# Reading the interface of a minibinder against a fungal protein

A tyrosine sits midway along an exposed strand, next to a helix with a hydrophobic face. This site belongs to a dienelactone hydrolase domain-containing protein from Pseudogymnoascus destructans. Nothing here was measured: all structures and binding effects are computed.

Target: MQRYDYVVRNLKGEGLLDSGYLAHPSFITTDEFLAITKPVSIAASEIDSIFTQKNRYDAEKILIDLKIPFQINVYGGVDHGFALRADMSVQKNLYAMEDAFKQAVTWFENWL

Starting minibinder: MYRWEVRRSEKDPKIFEVFIYKGDKVALLVEEDSAEFVKRLAKRFADSEEFRKFVKQLEKLLQ

This is the structural model for those sequences.
Amino acid sequence: MQRYDYVVRNLKGEGLLDSGYLAHPSFITTDEFLAITKPVSIAASEIDSIFTQKNRYDAEKILIDLKIPFQINVYGGVDHGFALRADMSVQKNLYAMEDAFKQAVTWFENWL
Amino acid sequence: MYRWEVRRSEKDPKIFEVFIYKGDKVALLVEEDSAEFVKRLAKRFADSEEFRKFVKQLEKLLQ
């Protein structure tokens, strides 16, 4: 097993990651998605000027073409950073945060 | 036994990169500035000793 000590190599598929989980990603480019070679799970917010709807569509197409196991959940009506900054008294925000947590747990139980 | 390490992303210091080790396998969780989410996840998988070590690492990054 090799250890990842830096982000860029880990995301470019040169690394030895066995699986990954991303919540409302901020800095994943098309080239970085193309470099993913391992199972990846993504929890995305619908309203996101950073990881936009176009970015999500591009990511999905790339992951399908790479033929790797993947999961993408899109939480409707919530904003970027919903697990951090959202009003948890609002049901959709609470649901999204809790479900994104369960998504991570389930993903690692099955792919790590 | 799960081992947990955390660091800030070189690309964006607001992003936490959490490495989860289980034997020879390693996973990466990438999360924007959500110390509570990451602590909660570590608490689910780590034993008490490993969790305390992880929380100390994370608290250092938050200083």
């Amino acid at each position: 097993m090799q250890r990842y000590d830096y982000v860029v190599r880990n995301l470019k598929g040169e690394g030895l990651l066995d699986s990954g989980y991303l919540a409302h990603p901020s800095f994943i480019t098309t080239d970085e998605f193309l470099a993913i070679t391992k199972p990846v799970s993504i929890a995305a917010s619908e309203i996101d000027s950073i990881f936009t709807q176009k970015n999500r569509y591009d990511a999905e197409k790339i992951l399908i073409d790479l033929k790797i196991p993947f999961q993408i959940n899109v939480y409707g009506g919530v904003d970027h950073g919903f697990a951090l900054r959202a009003d948890m008294s609002v049901q959709k925000n609470l649901y999204a945060m809790e479900d994104a947590f369960k998504q991570a747990v389930t993903w690692f139980e099955n792919w790590l | 036994m799960y081992r947990w390490e955390v660091r800030r992303s070189e690309k964006d210091p607001k992003i936490f990169e959490v490495f989860i080790y289980k034997g020879d396998k390693v996973a990466l969780l990438v999360e924007e500035d959500s110390a509570e989410f990451v602590k909660r996840l570590a608490k689910r998988f780590a034993d008490s000793e490993e969790f305390r070590k992880f929380v100390k690492q994370l608290e250092k990054l938050l200083q």

The binder's third strand pairs with target residues D18 to A23, while its first helix covers target F101 and V105. Substitutions are always in the binder, and each mutant is compared with the current lead, initially the starting design.

## 1. R7H and V30A

Binder R7 rests on target Y6; V30 pairs with the target strand and touches its L22. True or false: mutant and lead are predicted to bind about equally?

Result: True, and the lead stays. H7 has no steady contact. A30 loses target L22 but keeps its backbone hydrogen bonds, which probably matter more.

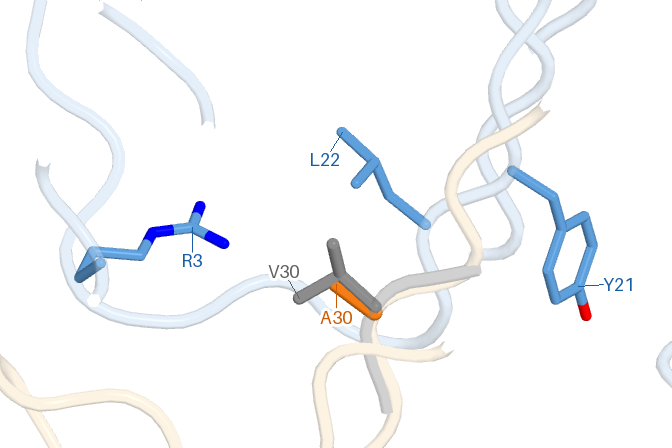
V30A near target Y21 and L22, with the old side chain gray, the new orange and target residues blue. The close-ups each come from a single predicted structure, whose polar contacts are dashed; a bond that most other predictions lack is treated as absent in the text.

## 2. E17I and K22Q

Binder E17 contacts target V7, and K22 contacts target L112. Which way, if any, does predicted binding move?

Result: Downward; the lead stays. I17 meets target Y6 instead, Q22 only grazes L112, and the binder's K11 and D12 release target F27. These losses may explain the decline.

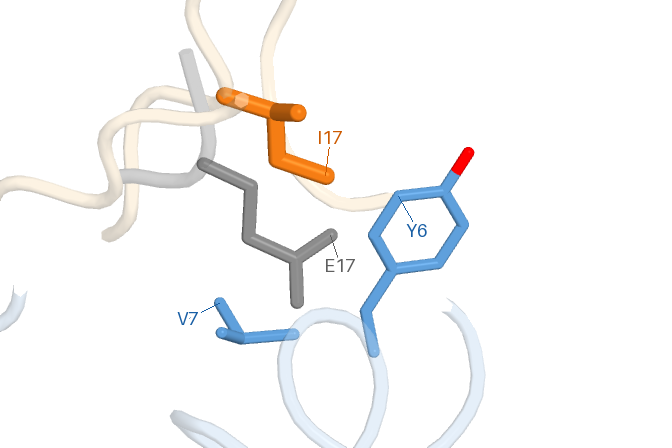
E17I near target Y6 and V7.

## 3. K25R and S34D

Binder K25 lies against target D18 and L112, and loop residue S34 against target L84. Is this mutant worth pursuing for predicted binding?

Result: Yes, it improves and becomes the lead. R25 adds a salt bridge to target D18 and a hydrogen bond to the W111 backbone, while D34 makes only light contact. Arginine's branched tip plausibly helps, though neither substitution is tested alone.

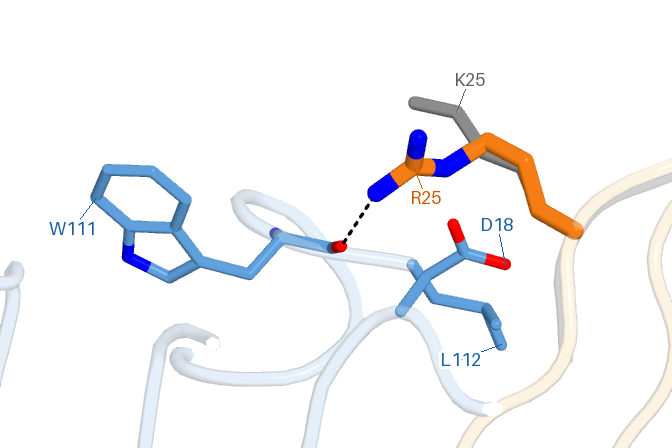
K25R with target D18, W111 and L112.

## 4. R7K and D34G

Binder R7 brushes target D5 and V8; D34 brushes target A83 and L84. Is predicted binding gained or reduced?

Result: Sharply reduced, so both are dropped. K7 has no steady partner and G34 grazes target L84. The binder shifts, and its K11 loses target F27 and E32. Glycine may loosen the loop, but the local contacts explain little.

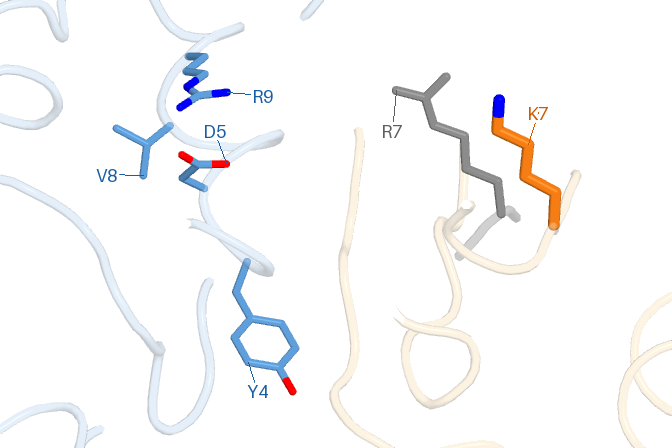
R7K near target D5, V8 and R9.

## 5. I15F and F19R

On the second strand, binder I15 skims target S26 and F27, while F19 packs against target V8 and L17. True or false: predicted binding stays about level?

Result: False; it is far worse, and the lead stands. The binder moves, F15 meets target M1 and R3, and the salt bridges of binder K11 and R25 break. R19 makes little contact, perhaps because charge suits this hydrophobic spot poorly.

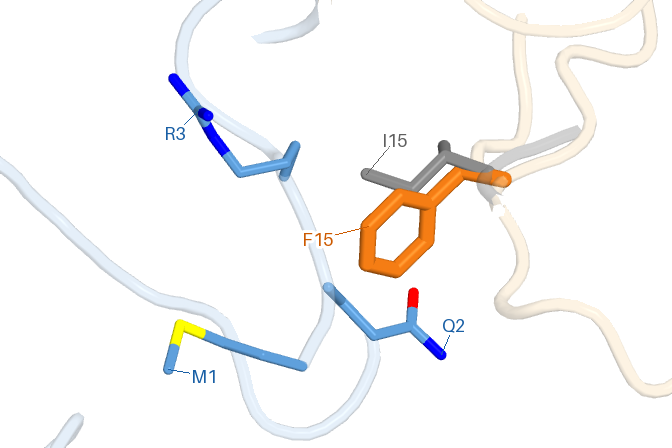
I15F near target M1 and R3, with the old binder overlaid on the new pose.

## 6. V26L and E31D

Binder V26 touches target L17 and hydrogen-bonds to D18 through its backbone; E31 grazes target A23 and H24. In which direction does modelled binding change, if at all?

Result: Steeply downward; the lead stays. No reliable arrangement emerges, so contacts offer no explanation. Both new residues favor strands less, which might contribute.

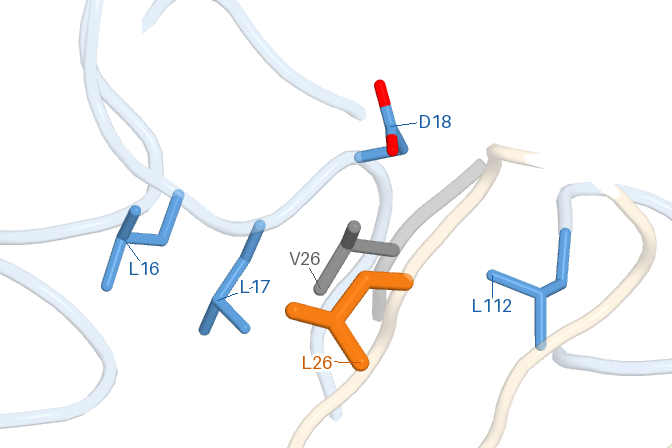
V26L near target L17, D18 and L112.

## 7. K22R, L28I and D33N

Binder K22 touches target L112, L28 touches target L17 and pairs with S19 and Y21, and D33 skims target L84. Do the predictions make this mutant worth pursuing?

Result: No, it binds worse. In a shifted pose, R22 hydrogen-bonds to the backbone of target E109 and L112, N33 has no steady contact, and I28 loses its strand pairing. That loss probably hurts, but no single substitution can be blamed.

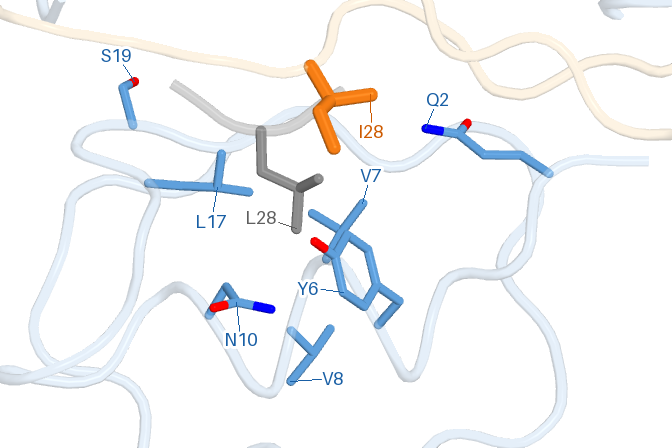
L28I near target Y6, V7 and L17.

## 8. R40I and F45N

On the first helix, binder R40 bridges to target E98 and touches F101; F45 covers target V105, F108 and E109. Is computed binding gained or reduced?

Result: Greatly reduced; the lead stays. The mutant cannot be placed with confidence. Removing a salt bridge while putting polar asparagine against a hydrophobic patch is a plausible cause.

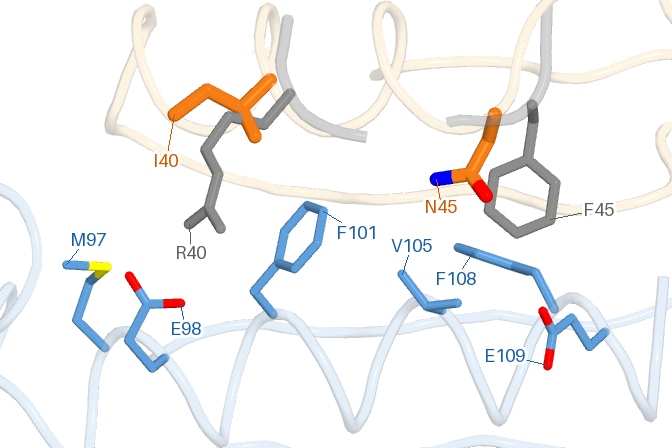
F45N and R40I near target E98, F101, V105 and F108, with the mutant overlaid on the earlier pose.

## 9. K11H and F37S

Binder K11 bonds to target E32 and the F27 backbone; F37 packs against target Y21, A100 and F101. True or false: mutant and lead are expected to bind about equally?

Result: False; the mutant is much worse and is discarded. The binder repositions, with H11 bonding to target R9 and S37 merely grazing L84 and R85. It likely misses both a charged anchor and an aromatic one.

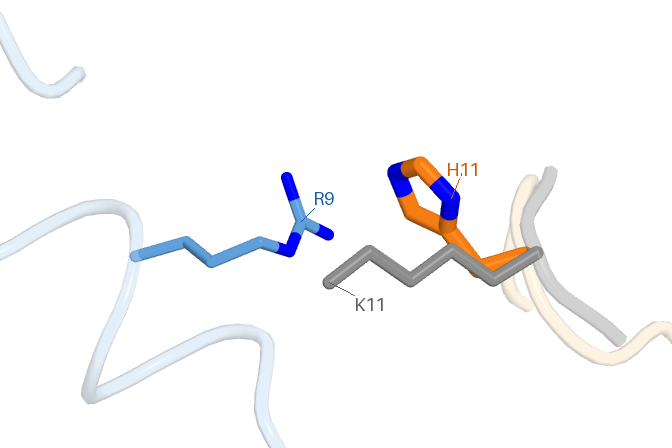
K11H near target R9, with the old binder overlaid on the new pose.

## 10. S9Y and V26L

Binder S9 has no steady contact; V26 touches target L17 and bonds to D18. What direction, if any, does predicted binding take?

Result: Far downward, leaving the lead unchanged. Y9 brushes target F27 and E32, while binder K11 loses its bond to F27. L26 retains its backbone bonds, so tyrosine may be disturbing the loop, though this is unproven.

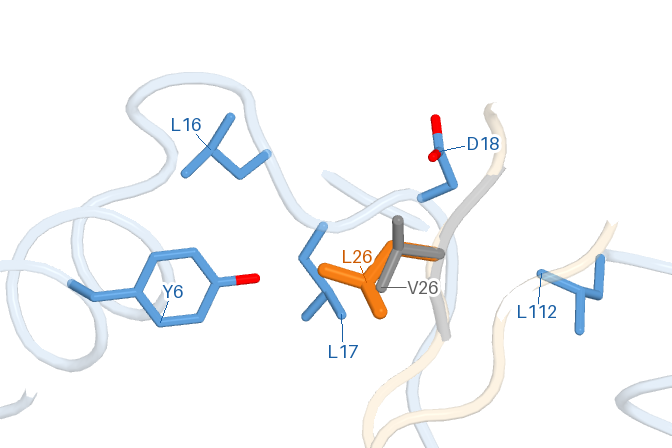
V26L near target L16, L17 and D18.

## 11. R25L, L41R and F45W

Binder R25 bonds to target D18 and W111. L41 nestles among target F101, A104, V105 and F108, with F45 alongside on V105, F108 and E109. Is this mutant worth pursuing for modelled binding?

Result: No, it is far worse, with no dependable pose. Losing a salt bridge, burying a charge and adding tryptophan's bulk could each contribute.

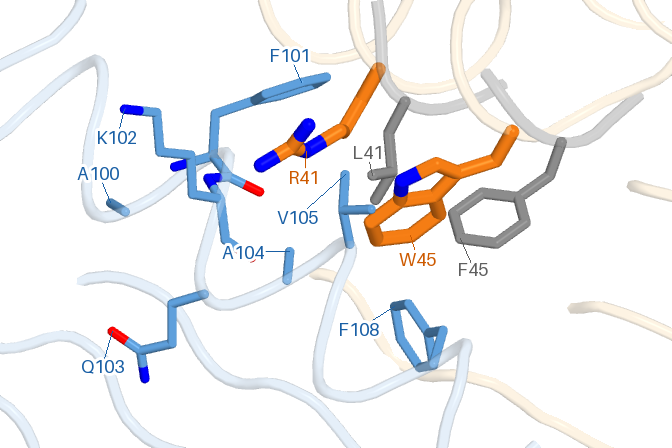
L41R and F45W near target F101, A104, V105 and F108, with the mutant overlaid on the earlier pose.

## 12. L28I and E31I

Binder L28 touches target L17 and pairs with S19 and Y21; E31 skims target A23 and H24. Is predicted binding gained or reduced?

Result: Gained, and both enter the lead. I28 keeps the pairing this time, and I31 packs against target A23. Isoleucine favors strands and may steady this one, although the credit cannot be divided.

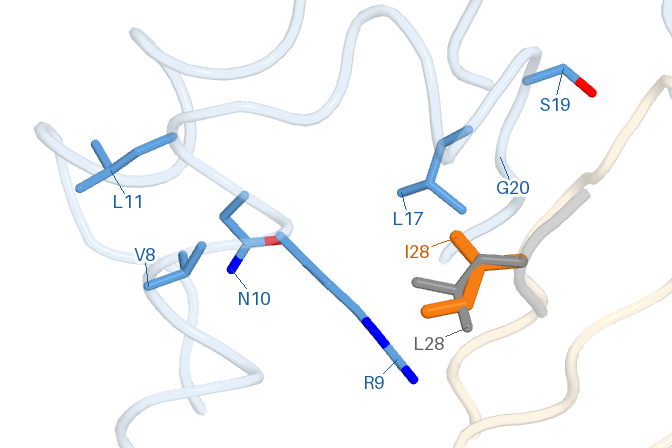
L28I near target L17, S19 and G20.

## 13. I15Y and A27F

Binder I15 grazes target S26; A27 sits against target S19, F108 and L112. True or false: computed binding stays about the same?

Result: True, so the lead stays. Y15 hydrogen-bonds to target H80 and the H24 and S26 backbone, while F27 also reaches target G20, Y21 and W107. Packing lost elsewhere may offset these additions.

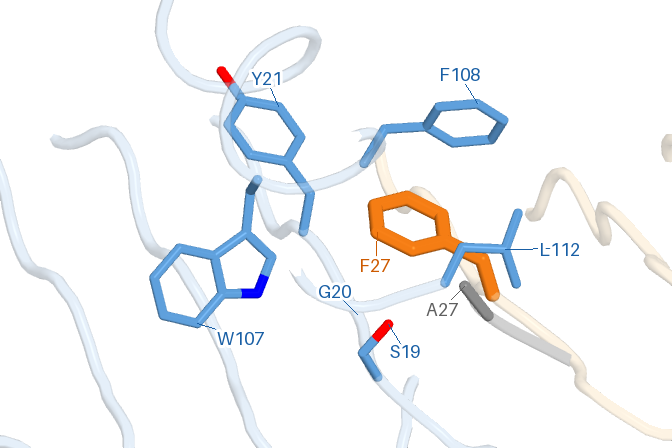
A27F among target S19, Y21, W107, F108 and L112.

## 14. E10Q and V26L

Binder E10 touches target Y6; V26 touches target L16 and L17 and bonds to D18. Which way, if any, does predicted binding move?

Result: No real change, and neither is kept. Q10 skims target R3, and L26 preserves the D18 bonds. Leucine is tolerated here, so its earlier setbacks may reflect the accompanying substitutions or the older lead.

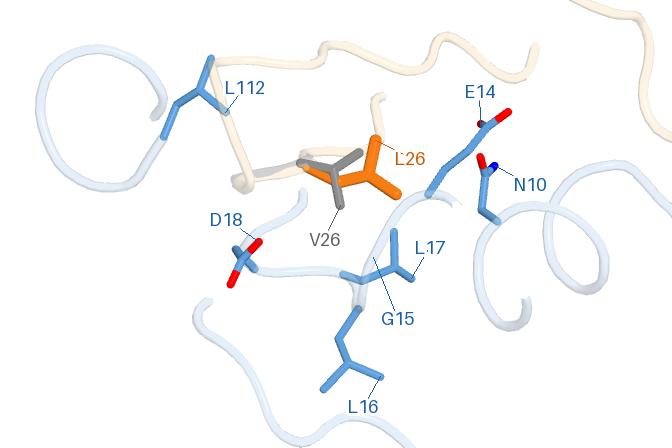
V26L beside target L16, L17 and D18.

## 15. V26A, A27V and D34T

Binder V26 contacts target L16, L17 and D18; A27 contacts target S19, F108 and L112; D34 contacts target L84. Is this mutant worth pursuing for expected binding?

Result: No, it is much worse. V27 and T34 keep the same partners, while A26 retains its backbone bonds but loses its packing. That gap may matter, yet hardly explains so large a drop.

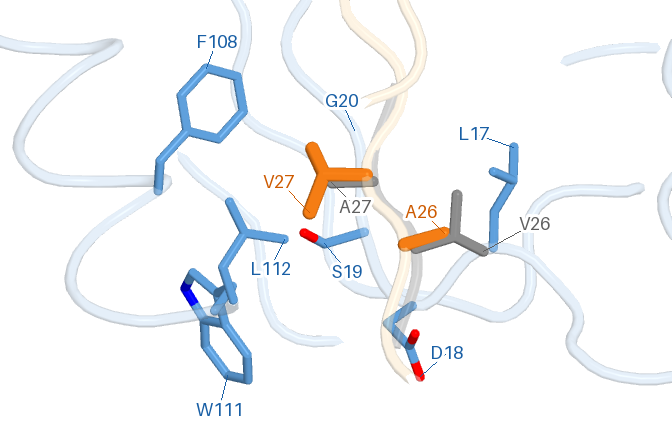
V26A and A27V near target L17, D18, F108 and L112.

## 16. A27G, F45L and F51T

Binder A27 touches target S19, F108 and L112; F45 covers target V105, F108 and E109; F51, on the second helix, has no steady contact. Is modelled binding gained or reduced?

Result: Gained, making this the lead. G27 only brushes its neighbors, L45 keeps target V105 and F108, and T51 stays clear. Binder I31, E32 and F37 now reach target L84. Smaller side chains may allow closer seating, but none is tested alone.

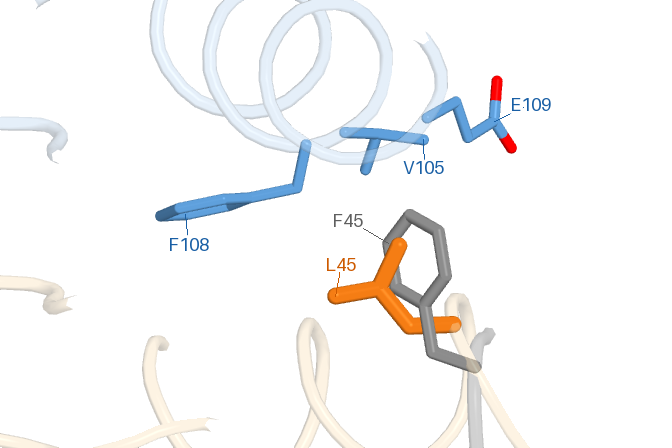
F45L with target V105, F108 and E109.

## 17. D12N, F37L and R40K

Binder D12 skims target S26 and F27; F37 packs against target Y21, L84 and F101; R40 touches target F101. True or false: predicted binding is about unchanged?

Result: False; it worsens, and the lead stays. N12 contacts target F27, while L37 and K40 touch only F101. Leucine probably cannot span the space that the aromatic ring fills.

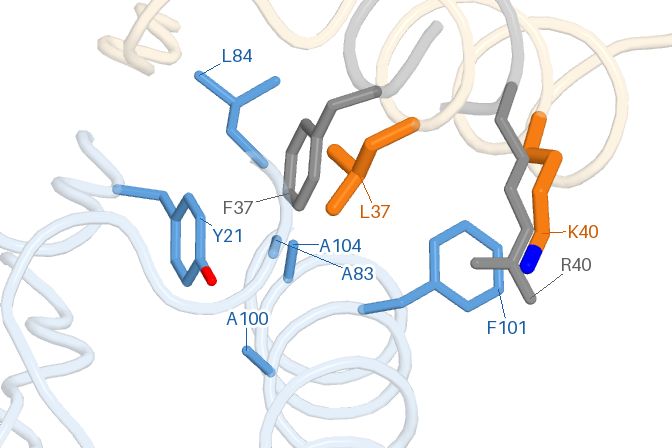
F37L and R40K near target Y21, L84 and F101.

## What the target wants

The best design is mutant 16, carrying K25R, A27G, L28I, E31I, S34D, F45L and F51T. It is predicted to bind far better than the start, with a confidently modelled interface.

Final sequence: MYRWEVRRSEKDPKIFEVFIYKGDRVGILVIEDDAEFVKRLAKRLADSEETRKFVKQLEKLLQ

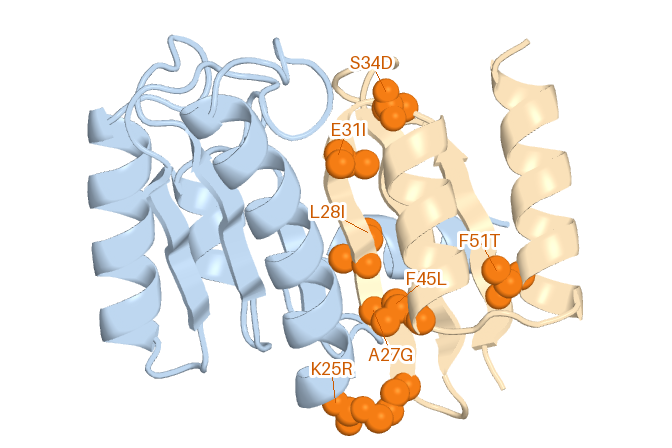
The final complex, with the target pale blue, the binder pale orange and changed side chains as orange spheres.

The predictions favor backbone pairing from binder positions 26, 28 and 30 to target D18, S19, Y21 and A23, with valine or isoleucine at those positions and at 31. Position 27 can be tiny. The binder helix does best with an aromatic ring at 37 and leucines at 41 and 45, covering target Y21, L84, F101, V105 and F108. Around this core, the favored charges are binder K11 facing target E32, R25 facing target D18, and E32 facing target R85.

Because substitutions come in groups, the warnings are inferences. The predictions argue against polar or charged residues at binder positions 19, 37, 41 and 45, shrinking 26 or 37, and disrupting the K11 or R25 anchors. Extra contacts alone do not guarantee better predicted binding.